Biochemist: The target is a phage protein from Staphylococcus, possibly a single domain of it: MSNQDLFDELEKKSYKLEDIFTKEEIKKYKAEDQLRAGKTQYVETGKDTATLYLSSAYTKTIAALGAGAISVISALTGGLVGAGVGGFLGSIAASNIDTSKGIYIKLKTKKNAAGEYVLTGEKWGYQ

The starting nanobody, numbered sequentially like the target, is: DVQLVESGGGLVQPGGSLRLSCAASESLSGNGAMAWYRQGPGEQRELVAVIRSWGPANYADSVKGRFTISRDNAKNMVYLLMSNLRPEDTAVYYCNRFLGGPWGQGTQVTVSS

Here is the predicted structure of the unmutated complex.
Amino acid sequence: MSNQDLFDELEKKSYKLEDIFTKEEIKKYKAEDQLRAGKTQYVETGKDTATLYLSSAYTKTIAALGAGAISVISALTGGLVGAGVGGFLGSIAASNIDTSKGIYIKLKTKKNAAGEYVLTGEKWGYQ
Amino acid sequence: DVQLVESGGGLVQPGGSLRLSCAASESLSGNGAMAWYRQGPGEQRELVAVIRSWGPANYADSVKGRFTISRDNAKNMVYLLMSNLRPEDTAVYYCNRFLGGPWGQGTQVTVSS
Repeated sequence: MSNQDLFDELEKKSYKLEDIFTKEEIKKYKAEDQLRAGKTQYVETGKDTATLYLSSAYTKTIAALGAGAISVISALTGGLVGAGVGGFLGSIAASNIDTSKGIYIKLKTKKNAAGEYVLTGEKWGYQ
Repeated sequence: DVQLVESGGGLVQPGGSLRLSCAASESLSGNGAMAWYRQGPGEQRELVAVIRSWGPANYADSVKGRFTISRDNAKNMVYLLMSNLRPEDTAVYYCNRFLGGPWGQGTQVTVSS
């Protein structure tokens, strides 16, 4: 899940990249995608726990869109990171975050009312 | 690094079915969540399905109800059963760790009458 994937999904959802990123940041994030190990990862840490690592491009998106960032992240993760994390993204955005840094989100699995397994946010921090 | 080899693609008529396979060079029980992605002509690679190591799966809306991801950790295999195929499902299909890379060669699926 590259920074370019994020840009394309944002544009698909009719967001303007210049409302979220400077021209210099866009160039930087595209160059960052050339790194062998991406800064965005999903790591299972136990049966029902995982850590989502997000690059600083995603941090800026969360700061700009708040809980609305969940529609973008859900599309990029095939719904695995979905509505159960949306309010948590809103709380992150409200926390006066340093958008120059990537973040991690500790996630826990719960069943929703439809019986589907979904992830919820437990805590977050900087990478 | 785990090597992943996709297979099972081919030409199929609309409404048909295919089963894709992903053979891993190492045990999948240590790899965590596994996923299928696809890239259609002139399109970006998109997530199709993800399966967590202990079984739960999630699907893109475009394939929900038609595709099934599964895994056999004893055989180091991940599968994608595709049913009721449509021309818009035409793509190269890739297996990988969820949000992982690098990418293999993939397996071509072509849905055409």

Structural biologist: All structures and binding changes here are computed predictions, not laboratory measurements.

Biochemist: Could the first step, Arg52→Lys in the binder's CDR2, weaken the interaction?

Structural biologist: Yes, it is predicted to. Arginine rests against target Leu80 and hydrogen-bonds to Thr109. Lysine leaves Leu80, packs against Thr109 and bonds to target Tyr42 instead, while binder Leu99 gains a backbone hydrogen bond with target Met1. This exchange doesn't clearly explain the decline. The starting design remains the current lead.

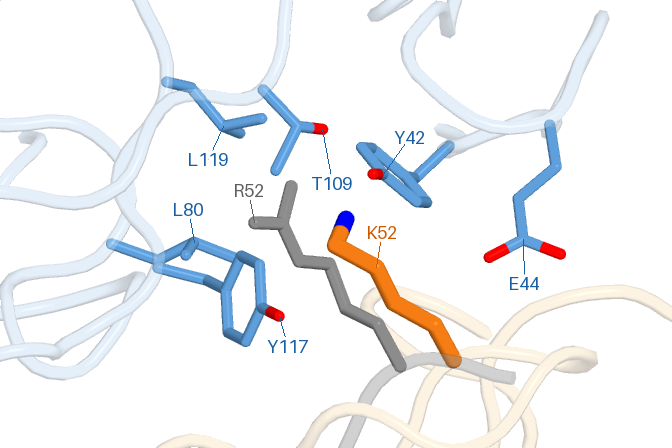
Arg52→Lys near target Tyr42, Leu80 and Thr109, with the old side chain gray, the new one orange and target residues blue. The close-ups each come from a single predicted structure, whose polar contacts are dashed; the text goes by what most predictions agree on, which may be fewer bonds.

Biochemist: Explain briefly how Ser53→Lys, next door, changes binding.

Structural biologist: It leaves predicted binding about as it is. Serine hydrogen-bonds to target Glu44 through both backbone and side chain; lysine keeps only the backbone bond. Binder Ala33 and Arg52 pick up contacts with Glu44, perhaps compensating, while binder Trp54 loses several of its own. Serine stays.

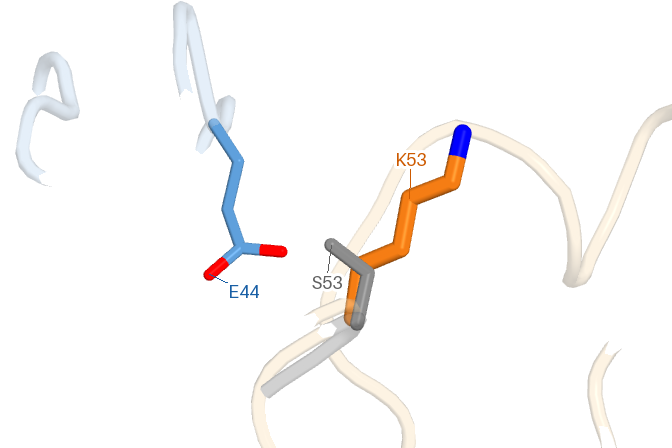
Ser53→Lys beside target Glu44.

Biochemist: Would Tyr59→Phe, also in CDR2, make a stronger or a weaker candidate?

Structural biologist: Neither; the two look equivalent in the model. Either ring only grazes target Gly78, so the hydroxyl probably contributes little. The change isn't kept.

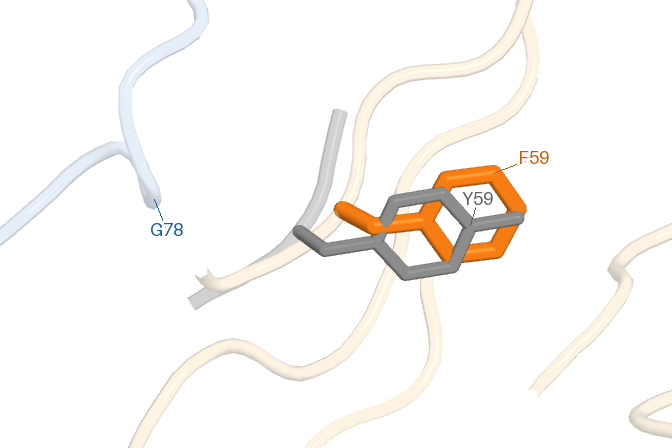
Tyr59→Phe near target Gly78.

Biochemist: How does Trp54→Ser in CDR2 compare with the current lead?

Structural biologist: It matches it closely in predicted affinity. Tryptophan lies against target Lys47, Thr109 and Tyr117 and hydrogen-bonds to the Lys47 backbone. Serine merely brushes Lys47, although binder Leu99 gains its backbone bond to target Met1. The large ring seems dispensable despite its contacts, but with nothing gained overall, it stays.

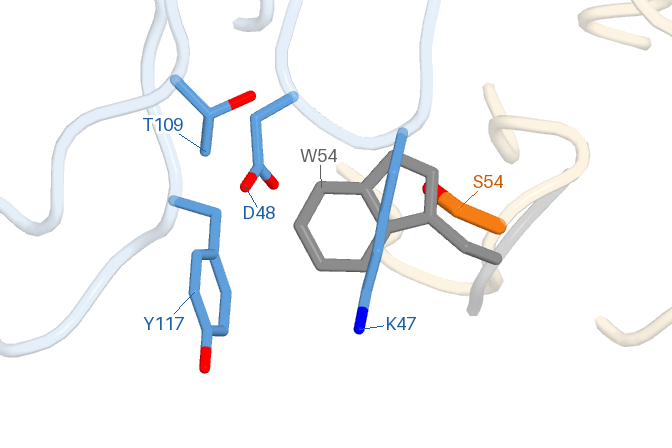
Trp54→Ser among target Lys47, Asp48, Thr109 and Tyr117.

Biochemist: Could Asn31→Leu in CDR1 weaken the interaction?

Structural biologist: Unlikely; it is expected to strengthen it. Neither residue touches the target consistently, so the contacts offer no explanation. An effect on the loop's shape is possible, but that is conjecture. This variant becomes the current lead.

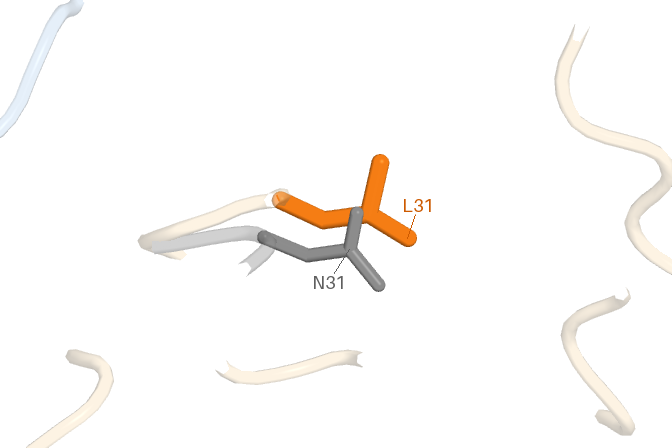
Asn31→Leu, with no target residue close enough to be drawn.

Biochemist: What does Trp54→Lys do to binding?

Structural biologist: It erodes predicted binding. In the current lead, tryptophan packs against target Lys47, Asp48, Thr109 and Tyr117 and bonds to the Lys47 backbone. Lysine only skims Lys47. Since serine gives up similar contacts without penalty, the trouble may be a positive charge near that target lysine. We keep tryptophan.

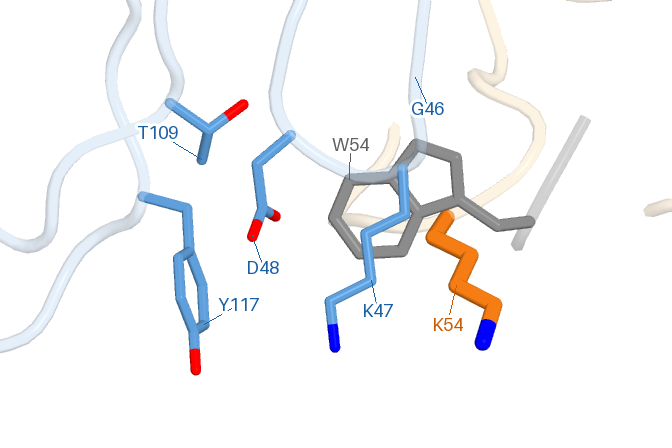
Trp54→Lys near target Lys47, Asp48, Thr109 and Tyr117.

Biochemist: Is Gly101→Glu in CDR3 a stronger or a weaker candidate?

Structural biologist: Stronger, the prediction suggests. Glycine has no stable contact, whereas glutamate just reaches target Leu35 and Arg36. A negative charge near arginine could help, though the contact is too light to make that a firm explanation. Glu101 joins Leu31 in the current lead.

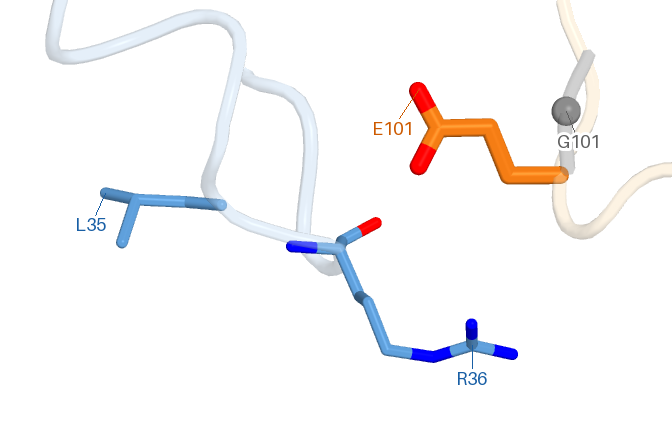
Gly101→Glu near target Leu35 and Arg36.

Biochemist: How does a paired CDR2 change, Val50→Ser with Trp54→His, compare with the current lead?

Structural biologist: It falls far short in predicted affinity. Valine sits against target Leu80, which the small, polar serine hardly reaches. Tryptophan here covers target Lys47 and Asp48, and histidine retains only Lys47. Losing the hydrophobic contact with Leu80 is a plausible cause, but this step cannot separate the changes. Both are dropped.

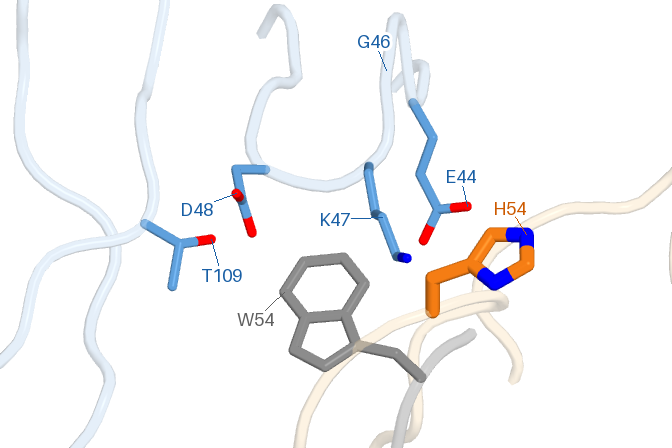
Trp54→His, one change of the pair, near target Lys47 and Asp48.

Biochemist: Could Val50→Ala, together with Phe98→Leu in CDR3, weaken the interaction?

Structural biologist: Yes, the model says it likely does. Alanine loses valine's contact with target Leu80. Phenylalanine spans target Tyr42, Thr77 and Leu80, while leucine holds Tyr42 and Leu80 but releases Thr77. Both changes take nonpolar bulk from the same patch, so either could be responsible. The current lead stands.

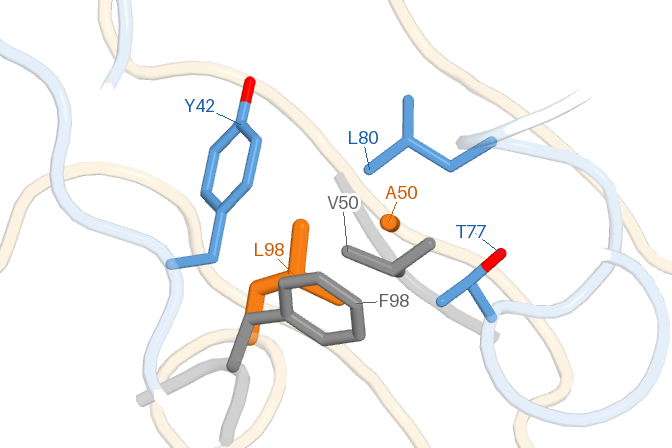
Val50→Ala and Phe98→Leu facing target Tyr42, Thr77 and Leu80.

Biochemist: And how does Phe98→Leu alone affect binding?

Structural biologist: Computed binding is essentially unchanged. This time leucine packs against target Tyr42 and Thr77 and lets go of Leu80, which binder Val50 is still there to cover. That points to Val50→Ala as the main liability in the previous pair, at least alongside Leu98. Leucine is tolerated but isn't adopted.

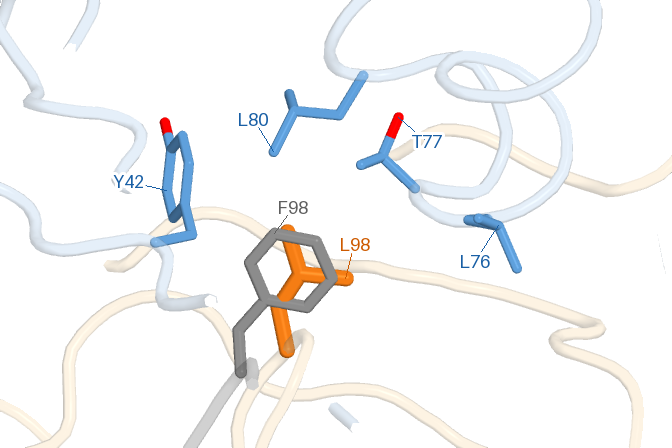
Phe98→Leu among target Tyr42, Thr77 and Leu80.

Biochemist: Would Ala33→Tyr in CDR1, combined with Phe98→His, be a stronger or a weaker candidate?

Structural biologist: Far weaker, by the prediction. In the current lead, both alanine and phenylalanine lie against target Tyr42, and phenylalanine also meets Thr77 and Leu80. The variant cannot be placed on the target reliably, so its contacts are unknown. Tyrosine may crowd alanine's space, or histidine may be too polar for the patch. Neither is kept.

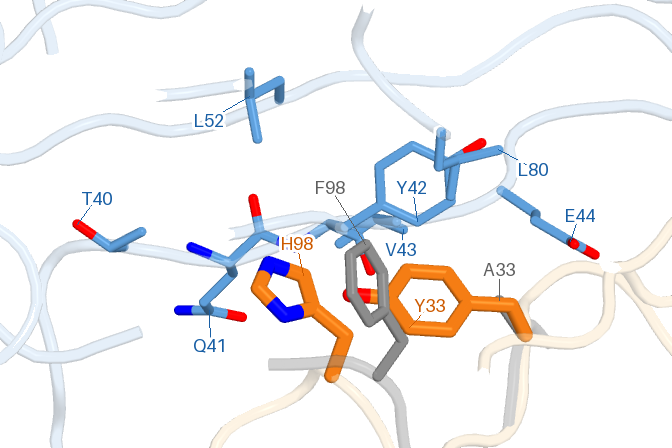
Ala33→Tyr and Phe98→His laid onto the earlier design's pose, near target Tyr42, Glu44 and Leu80.

Biochemist: How does Trp54→Asp measure up against the current lead?

Structural biologist: Its predicted affinity is lower. Packing against target Lys47 and Asp48 gives way to a negative charge close to Asp48, and binder Arg52 slips off target Leu80. Repulsion is the likely reason. With neutral serine tolerated but lysine and aspartate disfavored, this mixed-charge target loop seems to prefer an uncharged partner. Tryptophan remains.

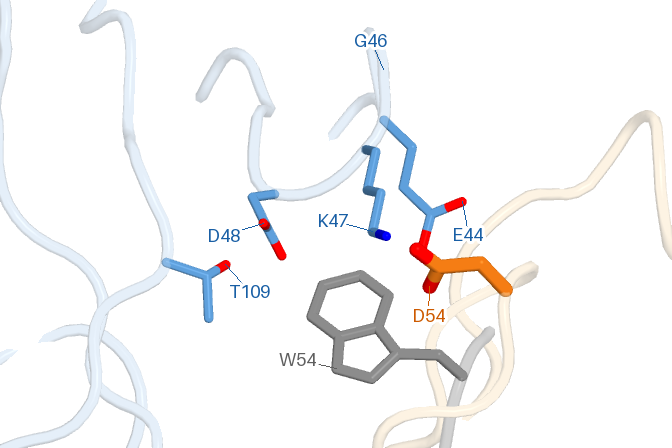
Trp54→Asp beside target Lys47 and Asp48.

Biochemist: Could Arg52→Gly weaken the interaction?

Structural biologist: Unlikely; it is expected to stay similar. Arginine's packing against target Leu80 and hydrogen bond to Thr109 disappear, and glycine only brushes target Glu44 and Tyr117. Binder Trp54 gains contact with target Gly46. Arginine therefore seems inessential, and the earlier lysine may introduce a problem of its own. The current lead is unchanged.

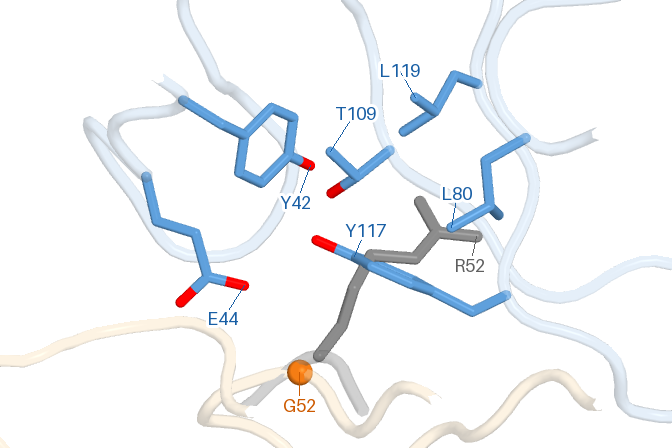
Arg52→Gly near target Glu44, Leu80, Thr109 and Tyr117.

Biochemist: Explain how Gly30→Asp in CDR1, together with Phe98→Tyr, changes binding.

Structural biologist: The pair boosts predicted binding. Position 30 makes no lasting contact before or after. Tyrosine preserves the packing against target Tyr42, Thr77 and Leu80 and adds a hydrogen bond to the Thr77 backbone. Binder Glu101 now bonds to the backbone of target Met1 and Ser2, and binder Ala33 meets target Glu44, though binder Arg52 leaves Leu80. Tyrosine's hydroxyl is an appealing explanation, but neither change appears alone. Both enter the current lead.

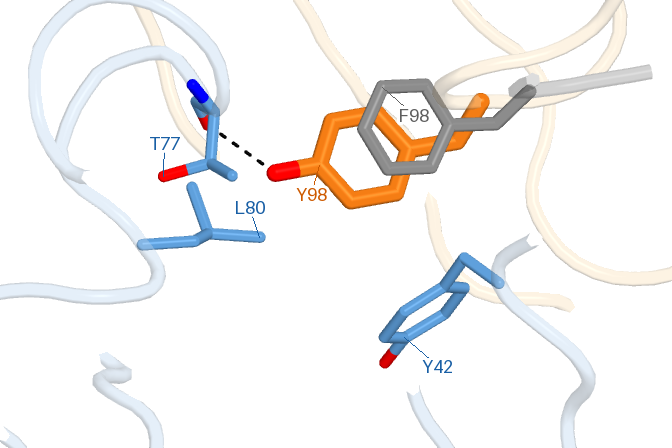
Phe98→Tyr, one change of the pair, against target Tyr42, Thr77 and Leu80.

Biochemist: Does Ser53→Asp give a stronger or a weaker candidate?

Structural biologist: Weaker, it seems from the model. The backbone bond to target Glu44 survives, but serine's side-chain bond is replaced by a like charge nearby. Binder Ala33 gains a backbone bond to Glu44, while binder Val50 and Asn58 lose target Leu80. Lysine also forfeits the side-chain bond without penalty, so repulsion is the likelier cause. Serine is retained.

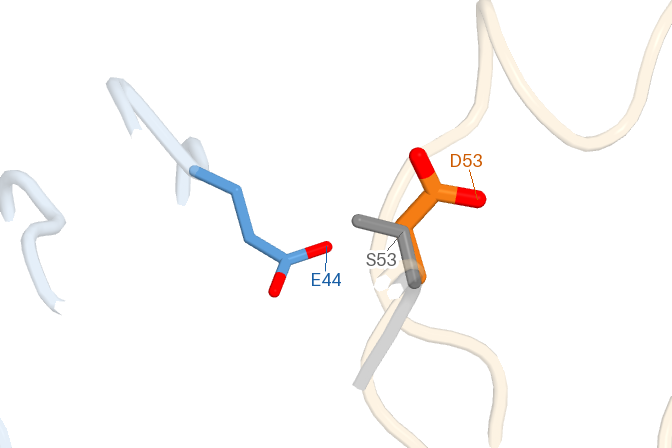
Ser53→Asp beside target Glu44.

Biochemist: How does Gly32→Leu in CDR1 compare with the current lead?

Structural biologist: It falls well behind, with a large predicted loss. Both residues only graze target Glu44, so the contacts don't account for it. Glycine allows backbone angles that leucine resists, and the loop may depend on them. We keep glycine.

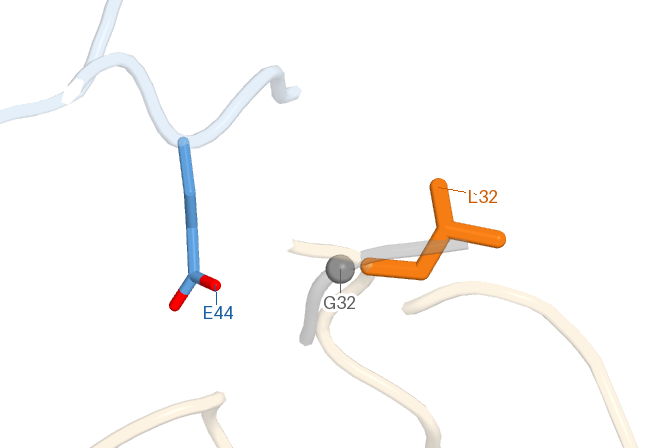
Gly32→Leu near target Glu44.

Biochemist: Could Leu99→Phe in CDR3 weaken the interaction?

Structural biologist: Yes, and the predicted drop is large. Leucine fits against target Met1, Tyr42 and Thr77, with a backbone hydrogen bond to Met1. Phenylalanine keeps that packing and also reaches target Gln41 and Leu52, but loses the bond. Binder Arg52 gains a bond to the target's Tyr117 backbone, yet binder Ala33, Val50 and Trp54 lose target Glu44, Leu80 and Asp48, respectively. The bigger ring may shift the whole nanobody, so leucine stays.

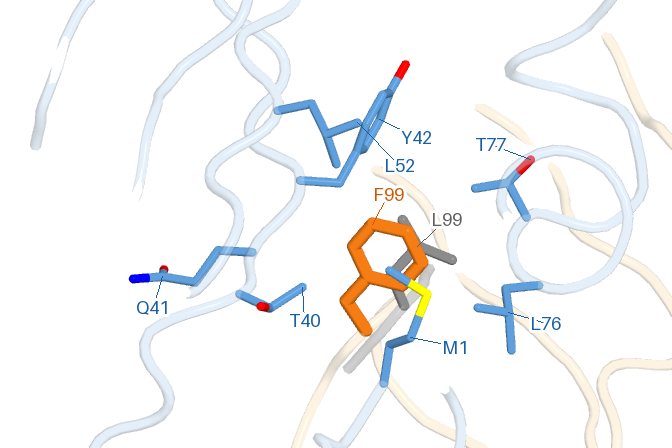
Leu99→Phe among target Met1, Gln41, Tyr42, Leu52 and Thr77.

Biochemist: Which design is best overall?

Structural biologist: The one carrying Gly30→Asp, Asn31→Leu, Phe98→Tyr and Gly101→Glu. It is predicted to bind far better than the start, with a confidently modelled interface: DVQLVESGGGLVQPGGSLRLSCAASESLSDLGAMAWYRQGPGEQRELVAVIRSWGPANYADSVKGRFTISRDNAKNMVYLLMSNLRPEDTAVYYCNRYLGEPWGQGTQVTVSS

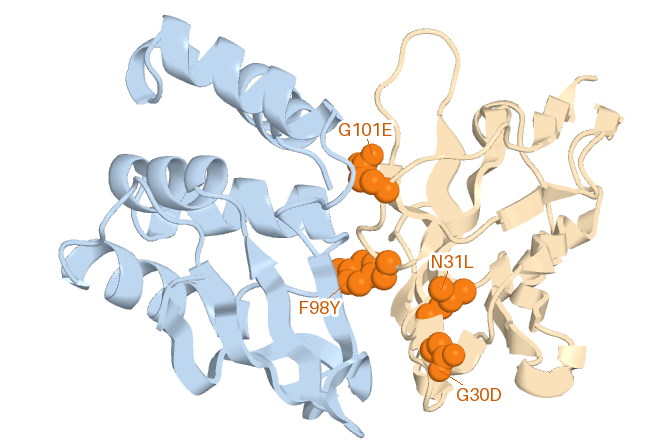
The final complex, with the target pale blue, the binder pale orange and side chains that differ from the start as orange spheres.

Biochemist: What does this target want from a binder?

Structural biologist: The predictions favor well-fitted nonpolar cover for target Tyr42, Thr77 and Leu80. On the binder, that means valine at 50, leucine at 99 and a sizeable hydrophobic residue at 98, where the best design's tyrosine also bonds to the target backbone. Small Ala33 lies against target Tyr42 and Glu44, and binder Ser53 hydrogen-bonds to Glu44. Position 54 seems to need neutrality more than size.

Around that core, the predictions favor binder Leu31, for unclear reasons, and Glu101, which ends up bonding to the target's N-terminal backbone despite the nearby target Asp5. Binder Asp1 and Lys64 form modelled salt bridges with target Arg36 and Glu116, though no step probes them.

They disfavor lysine at binder position 52, aspartate at 53, either charge at 54, leucine at 32 and phenylalanine at 99. Shrinking Val50, or combining Tyr33 with His98, also looks costly, though that evidence comes from paired changes.